# Reading a nanobody interface, one change at a time

## The two chains and the site

The target is a DUF2007 domain-containing protein from Halobacillus, possibly one domain of a longer chain.

Target sequence: MPIGNWFDQTQWELLFSTDDLNDYYGRLGTLKNEGIEVKTKTLSSGSAHGGGASIACIYQVFVRKPILHQASEALEM

Starting nanobody, 121 residues: QVQLQESGGGLVQAGGSLRLSCAASGRTFSINSMGWYRQAPGKERELVATIQSSGSTLYADSVRGRFTIARDNAKNTVYLQMNSLNPEDTAVYYCNAEAETGDDGFNDAYWGQGTQVTVSS

Co-folded model of the target and the binder:
């Protein structure tokens, strides 16, 4: 193993994005049951424009770059 | 950063009701979701119910119509009203929050210690 300045340069890569809450939590559960580390984002689709009854949200799940293919396989993508 | 304090678990007879509470404290930019998971012995932890800051909810099929999740944003507290309980609801119930505590836009997951719910026949 080399002695020096190597370090973890991995970054969070988007695995999937969905507006379906059931899809989001279903896939998130699968990843967590497989022991896959995740981070998530919740994005609102806009400002509060005068009272729509629901505001669409986008749910995003990220994984570390080296495990992107492993995570995709766990979700059968 | 975020601490979750659960209460309301216990022993109840089948057909009975129970109300779980979970209060979030600590520094956050936003708490995007709060909810409940459960884990019975020998089973995987499963989502029971979640409520988004938008008010959108999701329930597991096994609890839909019997359980109600509600959120008090002023108190950062989530409640789970559990009605028509049956022995299959016996599990440790864990409070969960997805909250932005940094300025990078990511949620982090926070968990309570769990509270036991036991439904006897």
């Amino acid at each position: 193993m080399p002695i020096g300045n190597w370090f973890d340069q991995t970054q969070w890569e988007l695995l999937f994005s969905t507006d379906d809450l059931n899809d989001y939590y279903g896939r998130l559960g699968t990843l967590k049951n497989e022991g896959i580390e995740v981070k998530t984002k919740t994005l609102s689709s806009g400002s509060a424009h005068g009272g729509g009854a629901s505001i669409a949200c986008i749910y995003q799940v990220f994984v570390r770059k080296p495990i992107l293919h492993q995570a995709s396989e766990a979700l059968e993508m | 950063q975020v601490q979750l304090q659960e209460s309301g678990g216990g022993l109840v007879q089948a057909g009975g009701s129970l109300r779980l509470s979970c209060a979030a404290s600590g520094r956050t930019f936003s708490i995007n979701s709060m909810g409940w998971y459960r884990q019975a012995p020998g089973k995987e932890r499963e989502l029971v119910a979640t409520i988004q800051s938008s008010g959108s909810t999701l329930y597991a099929d096994s609890v839909r119509g019997r359980f109600t999740i509600a959120r008090d944003n002023a108190k950062n507290t989530v409640y789970l009203q559990m009605n028509s309980l049956n022995p299959e609801d016996t599990a440790v119930y864990y409070c969960n929050a997805e909250a932005e505590t940094g300025d990078d836009g990511f949620n982090d997951a926070y968990w309570g210690q769990g509270t036991q719910v036991t439904v006897s026949s």

Residues are numbered sequentially along each chain, not by an antibody scheme. Everything here, structures and outcomes alike, is computed; no binding has been measured.

The target's site has two main surfaces. One is helical and runs from Leu21 to Glu34, with Tyr24 and Tyr25 among its exposed side chains. The other is a strand, Lys39 to Thr42, flanked by Tyr59 and Phe62, with Val38 in the adjoining loop.

In the starting model, the nanobody's CDR2 and Ser33 of its CDR1 face target Tyr25. Its CDR3 lies along the strand: Phe106 rests against Trp12, Lys39, Lys41 and Phe62, Asn107 pairs with Thr40 through the backbone, and Asp108 forms a salt bridge with Lys39. Each variant below carries two changes to the best design so far, which at first is this starting nanobody.

## CDR1 and CDR3 along the strand

The first variant changes asparagine 32 to phenylalanine and aspartate 104 to valine. The modelled interaction gets much weaker, so the starting design stays the best. Asn32, in CDR1, sits against target Thr42, while Asp104, in CDR3, only grazes Lys41. The changes remove an amide and a negative charge, but the new side chains have no reliable modelled position. The contacts therefore do not explain the drop or assign it to either change.

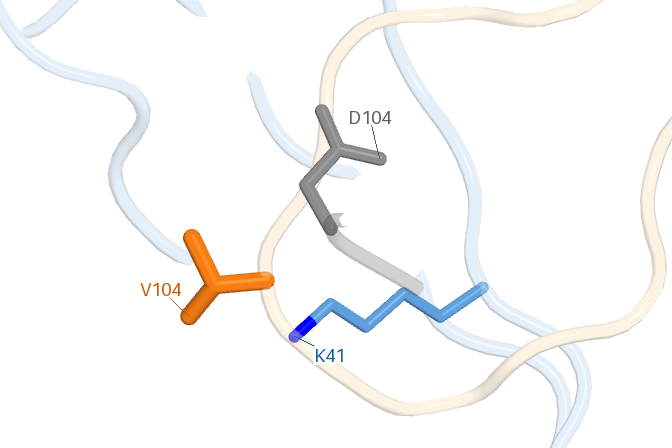
Aspartate 104 to valine, laid onto the earlier design's pose, near target Lys41; the old side chain is gray, the new one orange and the target's residues blue. Each close-up shows one of several predicted models, with close polar atoms joined by dashes; the text goes by what most predictions agree on, which may be fewer bonds.

Next come leucine 58 to valine and phenylalanine 106 to aspartate. Again the predicted interaction is much weaker, and the starting design is kept. Leu58, in CDR2, touches target Leu21, Asn22 and Tyr25; Phe106 sits among Trp12, Phe62 and the two lysines. Neither replacement can be placed with confidence. Aspartate might suit the lysines, but a small charged group is probably a poor substitute for an aromatic ring beside Trp12 and Phe62.

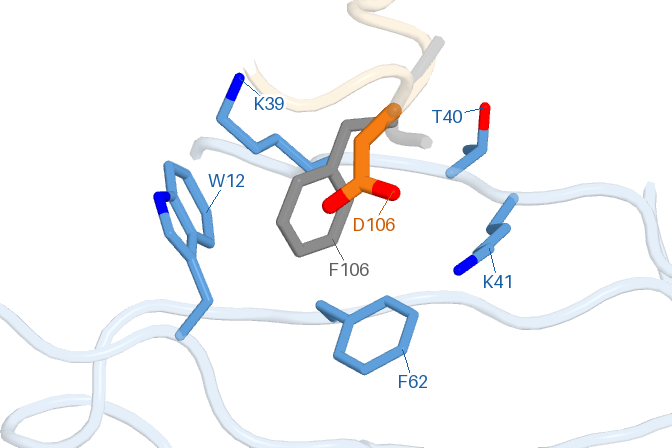
Phenylalanine 106 to aspartate, with target Trp12, Lys39, Thr40, Lys41 and Phe62.

Another variant pairs asparagine 32 to tyrosine with phenylalanine 106 to leucine. Its modelled interaction is much weaker than that of the starting design, which remains the reference. Leu106 keeps all four of Phe106's neighbors, but Tyr32 loses steady contact with the target. The whole pose also shifts, costing the hydrogen bonds from Thr50 and Gln52 to target Tyr25 and from the Asn107 side chain to Thr40. Those lost polar contacts plausibly account for much of the drop, though the pair does not show which change causes the shift.

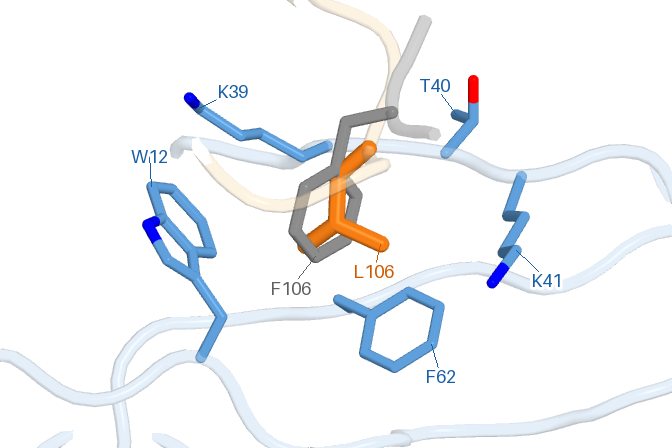
Phenylalanine 106 to leucine, with target Trp12, Lys39, Thr40, Lys41 and Phe62.

In the following variant, serine 33 becomes methionine and asparagine 107 becomes leucine. The computed interaction weakens greatly, and neither change is carried forward. Ser33 hydrogen-bonds to target Tyr25, and Asn107 does so to Thr40 and Thr42. The model gives no dependable position for either new side chain. Methionine's side chain is a poor hydrogen-bonding partner, so losing the Ser33 bond to Tyr25 may contribute.

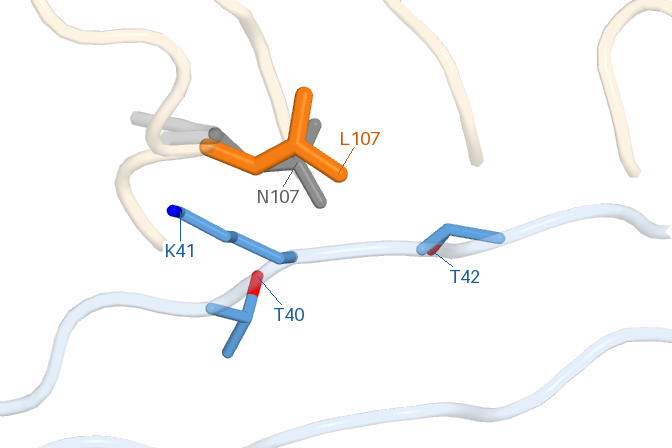
Asparagine 107 to leucine, with target Thr40, Lys41 and Thr42.

## CDR2 on the helix, CDR3 on the strand

Here leucine 58 changes to methionine and asparagine 107 to leucine. The modelled interaction gets weaker, and the starting design still stands. Met58 touches the same three helix residues as Leu58. Leu107 keeps the backbone pairing with target Thr40 and adds contact with Lys41, but loses the side-chain hydrogen bonds to Thr40 and Thr42. A likely reason for the drop is that leucine's side chain cannot hydrogen-bond, leaving this position without a hold on Thr42.

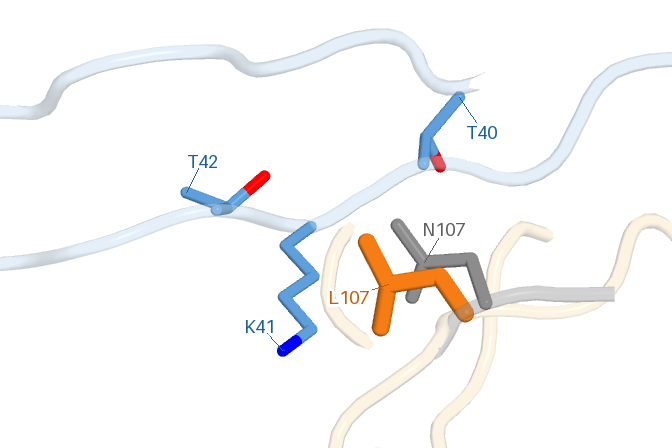
Asparagine 107 to leucine, with target Thr40, Lys41 and Thr42.

This variant combines phenylalanine 106 to leucine with asparagine 107 to tyrosine. The predicted interaction gets stronger, and both changes are carried forward in the new best design. Leu106 keeps Phe106's contacts with target Trp12, Lys39, Lys41 and Phe62. Tyr107 retains the backbone pairing with Thr40 and lies against Thr40, Lys41 and Thr42, giving up Asn107's side-chain hydrogen bonds. Nearby, Asn32 now hydrogen-bonds to Thr42, and Asp104 joins Asp108 in a salt bridge with Lys39. Tyrosine's larger surface may help by covering more of the strand, but the two changes are not separated.

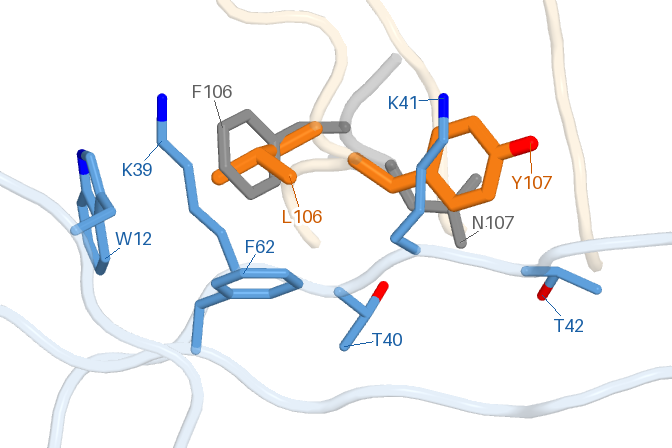
Phenylalanine 106 to leucine and asparagine 107 to tyrosine, with target Trp12, Lys39, Thr40, Lys41, Thr42 and Phe62.

Threonine 57 to methionine and tyrosine 107 to tryptophan come next. The modelled interaction is much weaker, so the design with Leu106 and Tyr107 remains the best. Thr57, in CDR2, makes only slight contact with target Leu21, and Met57 makes none that lasts. Trp107 keeps the backbone pairing but touches only Thr40, no longer reaching Lys41 or Thr42. Gln52 also leaves Leu21. Tryptophan's extra bulk may fit this stretch of strand poorly.

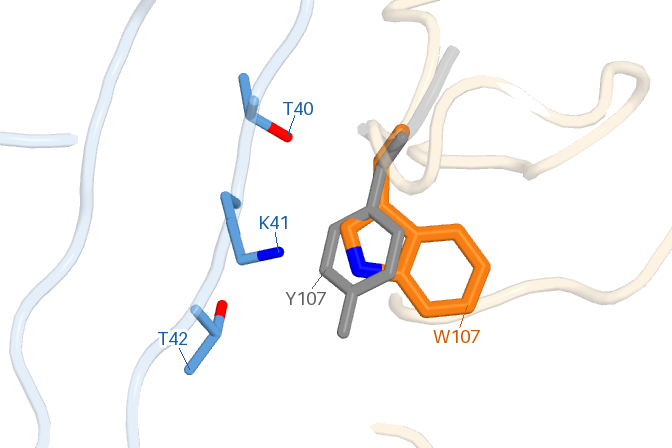
Tyrosine 107 to tryptophan, with target Thr40, Lys41 and Thr42.

A further variant has leucine 106 to glutamine and tyrosine 107 to leucine. By prediction the interaction is much weaker, and the best design so far is unchanged. Both positions lie on the strand, with Leu106 also reaching target Trp12 and Phe62. No trustworthy pose emerges for either new residue. Glutamine's polar amide is probably less at home than leucine beside those two aromatic residues, though Leu107 may share the blame.

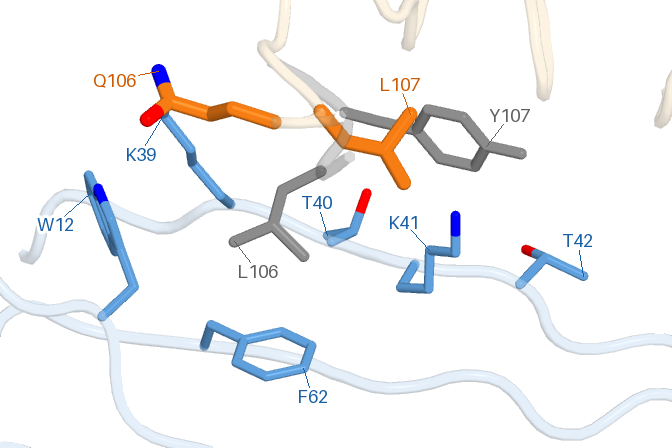
Leucine 106 to glutamine and tyrosine 107 to leucine, laid onto the earlier design's pose, with target Trp12, Lys39, Thr40, Lys41, Thr42 and Phe62.

The next pair is asparagine 32 to glutamine and tyrosine 107 to tryptophan. The modelled interaction becomes much weaker, and the previous best is retained. Asn32 hydrogen-bonds to target Thr42; glutamine has the same amide on a longer chain. Since neither new side chain is placed reliably, no lost contact can be named with confidence. Tryptophan's bulk at 107 is again a possible cause, but this pair does not isolate it.

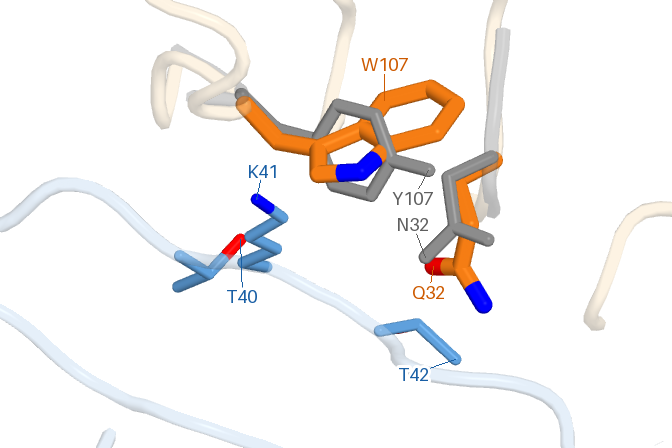
Tyrosine 107 to tryptophan and asparagine 32 to glutamine, with target Thr40, Lys41 and Thr42.

## The helix face and the loop at Val38

Now leucine 58 becomes alanine and alanine 109 becomes leucine. The predicted interaction gets stronger, and the design carrying both becomes the new best. Ala58 still touches target Leu21 and Asn22 but lets go of Tyr25. At the end of CDR3, Ala109 had no steady contact, whereas Leu109 lies against Leu28 and Val38. Around Tyr25, Ser33 gains a hydrogen bond and close contact, and the Tyr37 side chain hydrogen-bonds to the backbone; Thr50 loses its hydrogen bond. The new hydrophobic contact at 109 is a plausible source of the gain, although the smaller residue at 58 may also matter.

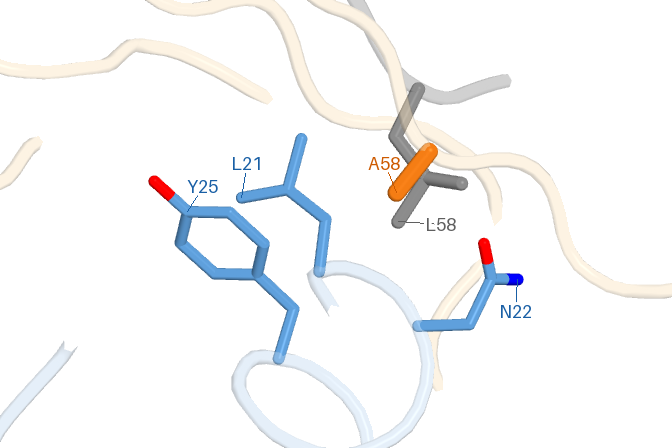
Leucine 58 to alanine, with target Leu21, Asn22 and Tyr25.

In another variant, asparagine 32 changes to arginine and leucine 106 to isoleucine. The modelled interaction is about as strong as before, and the best design so far is kept. Arg32 preserves the hydrogen bond to target Thr42 and adds contact with Thr42 and Tyr59. Ile106 stays on Lys39 and Lys41 but loses Phe62. Asp104 also loses its salt bridge with Lys39, and Tyr107 its side-chain contacts with Thr40 and Lys41. Gains at 32 may offset these losses.

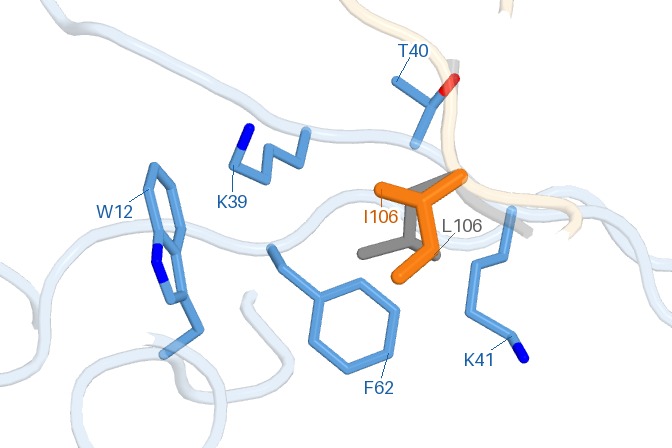
Leucine 106 to isoleucine, with target Trp12, Lys39, Thr40, Lys41 and Phe62.

Threonine 57 to leucine is then combined with leucine 109 to alanine. The computed interaction is weaker, so Leu109 stays in the best design. Leu57 grazes target Leu21 just as Thr57 did. Ala109, however, loses Leu28 and keeps only a light touch on Val38, while Ser33 loses its close contact with Tyr25. The likelier cause is alanine's small side chain, which leaves little hydrophobic surface against Leu28 and Val38.

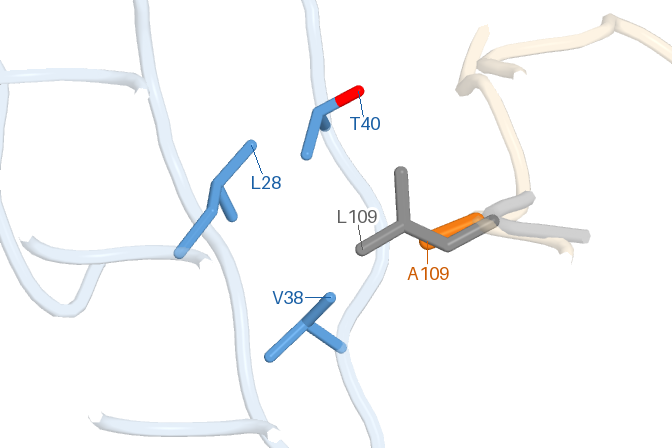
Leucine 109 to alanine, with target Leu28, Val38 and Thr40.

## CDR1 and CDR3 around Thr42

Asparagine 32 to tyrosine accompanies tyrosine 107 to methionine in this variant. The modelled interaction is practically unchanged, and the best design so far stays in place. Tyr32 rests against target Thr42 where Asn32 had a hydrogen bond. Met107 keeps both the backbone pairing with Thr40 and the contacts with Thr40 and Lys41. Methionine's long, nonpolar side chain apparently covers this part of the strand much as tyrosine does.

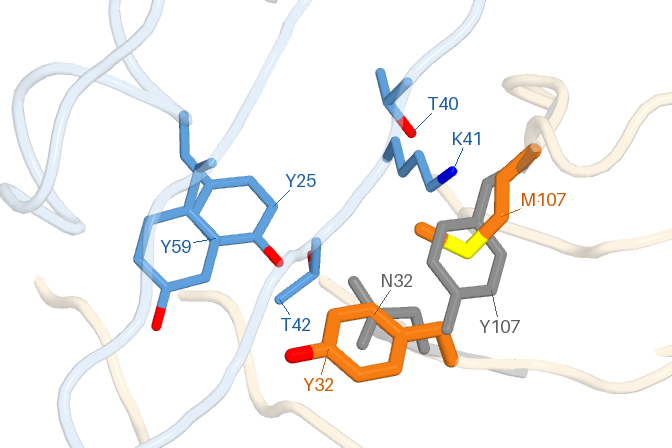
Tyrosine 107 to methionine and asparagine 32 to tyrosine, with target Tyr25, Thr40, Lys41, Thr42 and Tyr59.

The variant after it carries asparagine 32 to leucine and leucine 106 to phenylalanine. Its predicted interaction is level with that of the best design, which is not replaced. Leu32 barely meets target Thr42, losing the hydrogen bond. Phe106 touches Lys39, Lys41 and Phe62, just as Leu106 does, while Tyr107 loses Lys41. Either hydrophobic side chain seems able to serve at 106.

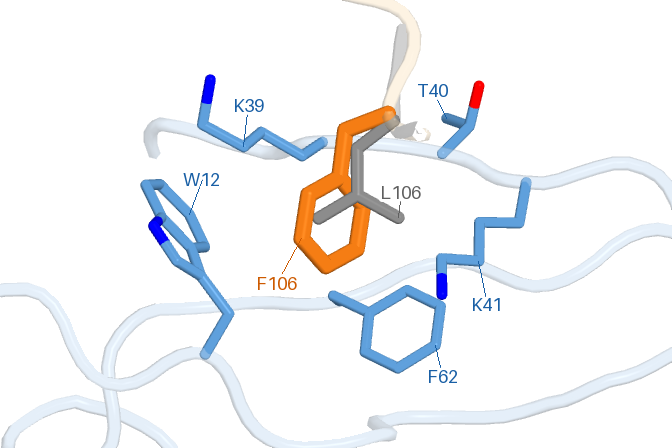
Leucine 106 to phenylalanine, with target Trp12, Lys39, Thr40, Lys41 and Phe62.

## The polar contacts at Tyr24 and Tyr25

Glutamine 52 to proline and glycine 102 to tyrosine are tried together. The modelled interaction weakens greatly, and neither change is kept. Gln52, in CDR2, hydrogen-bonds to target Tyr25 and rests on Tyr59; Pro52 makes no steady contact. Tyr102, in CDR3, adds only a light touch on Lys39. Thr50 gains a hydrogen bond to Tyr25, but Ser33 loses close contact there and Ala58 leaves Asn22. Proline's side chain cannot hydrogen-bond, which probably contributes to the drop.

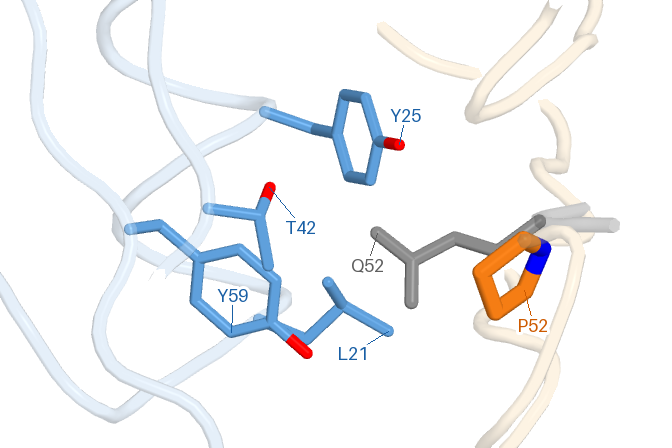
Glutamine 52 to proline, with target Leu21, Tyr25, Thr42 and Tyr59.

At the same CDR2 position, glutamine 52 now becomes serine, alongside glycine 105 to threonine. The interaction is predicted to be weaker, and Gln52 remains in the best design. Ser52 has no steady contact with the target, so both the Tyr25 hydrogen bond and the contact with Tyr59 disappear. Thr105 grazes Lys41 much as Gly105 did. Ser33 and Glu98 also lose close contact with Tyr25. Serine is polar, but it is probably too short to replace glutamine here.

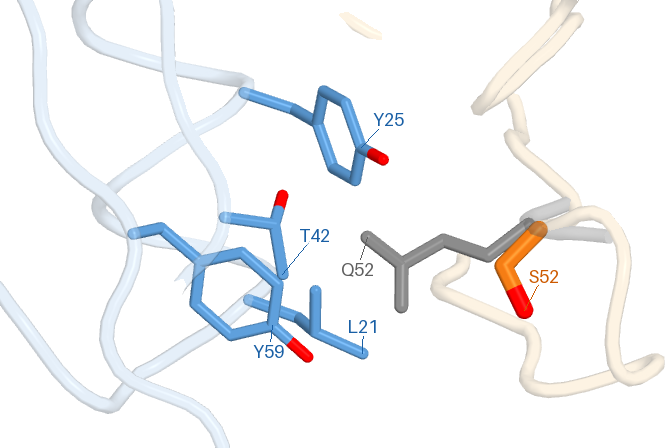
Glutamine 52 to serine, with target Leu21, Tyr25, Thr42 and Tyr59.

Then glutamate 98 changes to serine and tyrosine 107 to phenylalanine. The modelled interaction is much weaker, and the best design so far holds. Glu98, in CDR3, hydrogen-bonds to target Tyr24, Tyr25 and Thr40; Ser98 reaches none of them steadily. Phe107 keeps the backbone pairing with Thr40 but loses its side-chain contacts with Thr40 and Lys41. Ser33 also lets go of Tyr25. The loss of glutamate's longer, charged side chain is a likely contributor, though Phe107 may add to the damage.

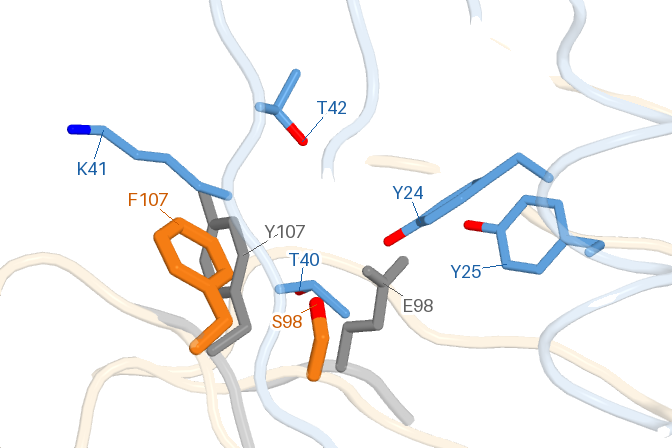
Tyrosine 107 to phenylalanine and glutamate 98 to serine, with target Tyr24, Tyr25, Thr40, Lys41 and Thr42.

## CDR3 from Lys39 to Val38

Aspartate 104 to tyrosine is paired with leucine 106 to phenylalanine. The predicted interaction is essentially the same, so the best design carries on unaltered. Tyr104 loses the salt bridge with target Lys39 and finds no steady contact. Phe106 keeps Leu106's neighbors, while Tyr107 again loses Lys41. Asp108, which also pairs with Lys39, may supply enough negative charge to cover the loss.

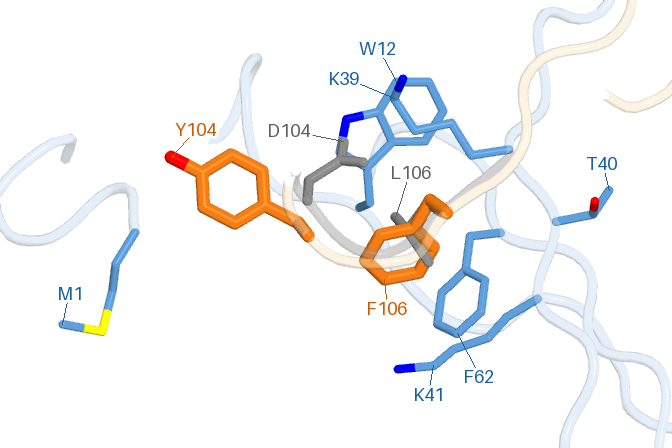
Leucine 106 to phenylalanine and aspartate 104 to tyrosine, with target Met1, Trp12, Lys39, Thr40, Lys41 and Phe62.

Tyrosine 107 to asparagine and leucine 109 to alanine form the next variant. The modelled interaction gets weaker, and neither change is adopted. Asn107 keeps the backbone pairing and adds side-chain hydrogen bonds to target Thr40, but loses Lys41. Ala109 no longer touches Leu28 or Val38. Thr50 regains a hydrogen bond to Tyr25, whereas Ser33 and Tyr37 lose theirs. The missing hydrophobic contact at 109 is a plausible cause, but Asn107 may contribute.

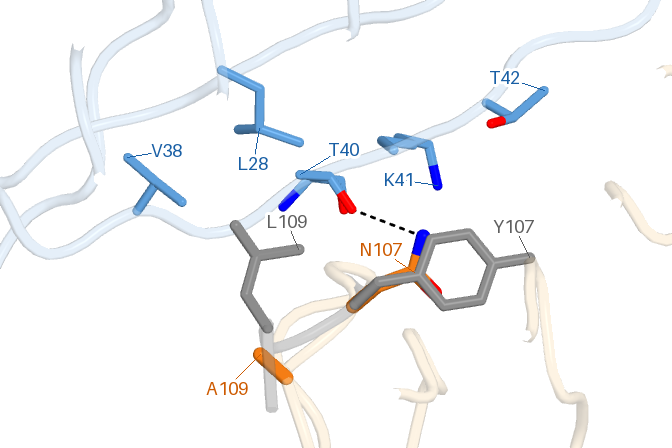
Tyrosine 107 to asparagine and leucine 109 to alanine, with target Leu28, Val38, Thr40, Lys41 and Thr42.

## The whole interface

The overall best design is therefore the one with Ala58, Leu106, Tyr107 and Leu109. It is predicted to interact more strongly than the starting nanobody, and its modelled interface is confident.

Final nanobody: QVQLQESGGGLVQAGGSLRLSCAASGRTFSINSMGWYRQAPGKERELVATIQSSGSTAYADSVRGRFTIARDNAKNTVYLQMNSLNPEDTAVYYCNAEAETGDDGLYDLYWGQGTQVTVSS

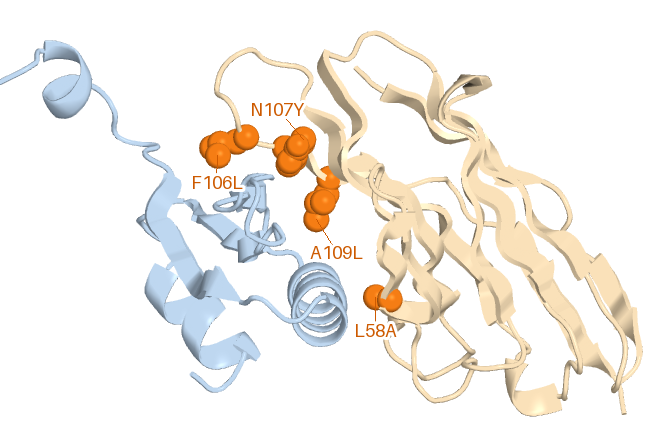
The whole final complex, with the target pale blue, the binder pale orange and the side chains that differ from the start shown as orange spheres.

## What this target wants from a binder

The predictions favor a binder that grips target Tyr25 with polar groups and covers the strand and the Val38 loop with hydrophobic ones.

At Tyr25, Gln52 and Glu98 appear to need both length and polarity. Proline or serine at 52, and serine at 98, lose their contacts in weaker variants, though each has a partner change. Ser33 also belongs to this polar cluster; its one replacement, methionine, comes with a large predicted drop that cannot be pinned on it alone.

On the strand, position 106 favors a hydrophobic side chain. Leucine, phenylalanine and isoleucine all appear in designs that hold up, while aspartate and glutamine appear only in much weaker ones. Position 107 offers a backbone pairing with Thr40 and favors tyrosine, with methionine a possible equal. Tryptophan and leucine are best avoided there, and phenylalanine is doubtful.

Position 109 favors leucine, which reaches Leu28 and Val38; both returns to alanine accompany weaker predictions. Alanine at 58 is acceptable in the best design, but its own effect is never isolated.

Lys39 invites negative charge. Asp108 is never changed, so its importance is untested, while Asp104 seems dispensable in the best design when Phe106 is present. Position 32 is tolerant there too: arginine, tyrosine and leucine all leave the prediction about level. Small gains at such positions deserve less attention than keeping the Tyr25 cluster and the hydrophobic contacts of CDR3 intact.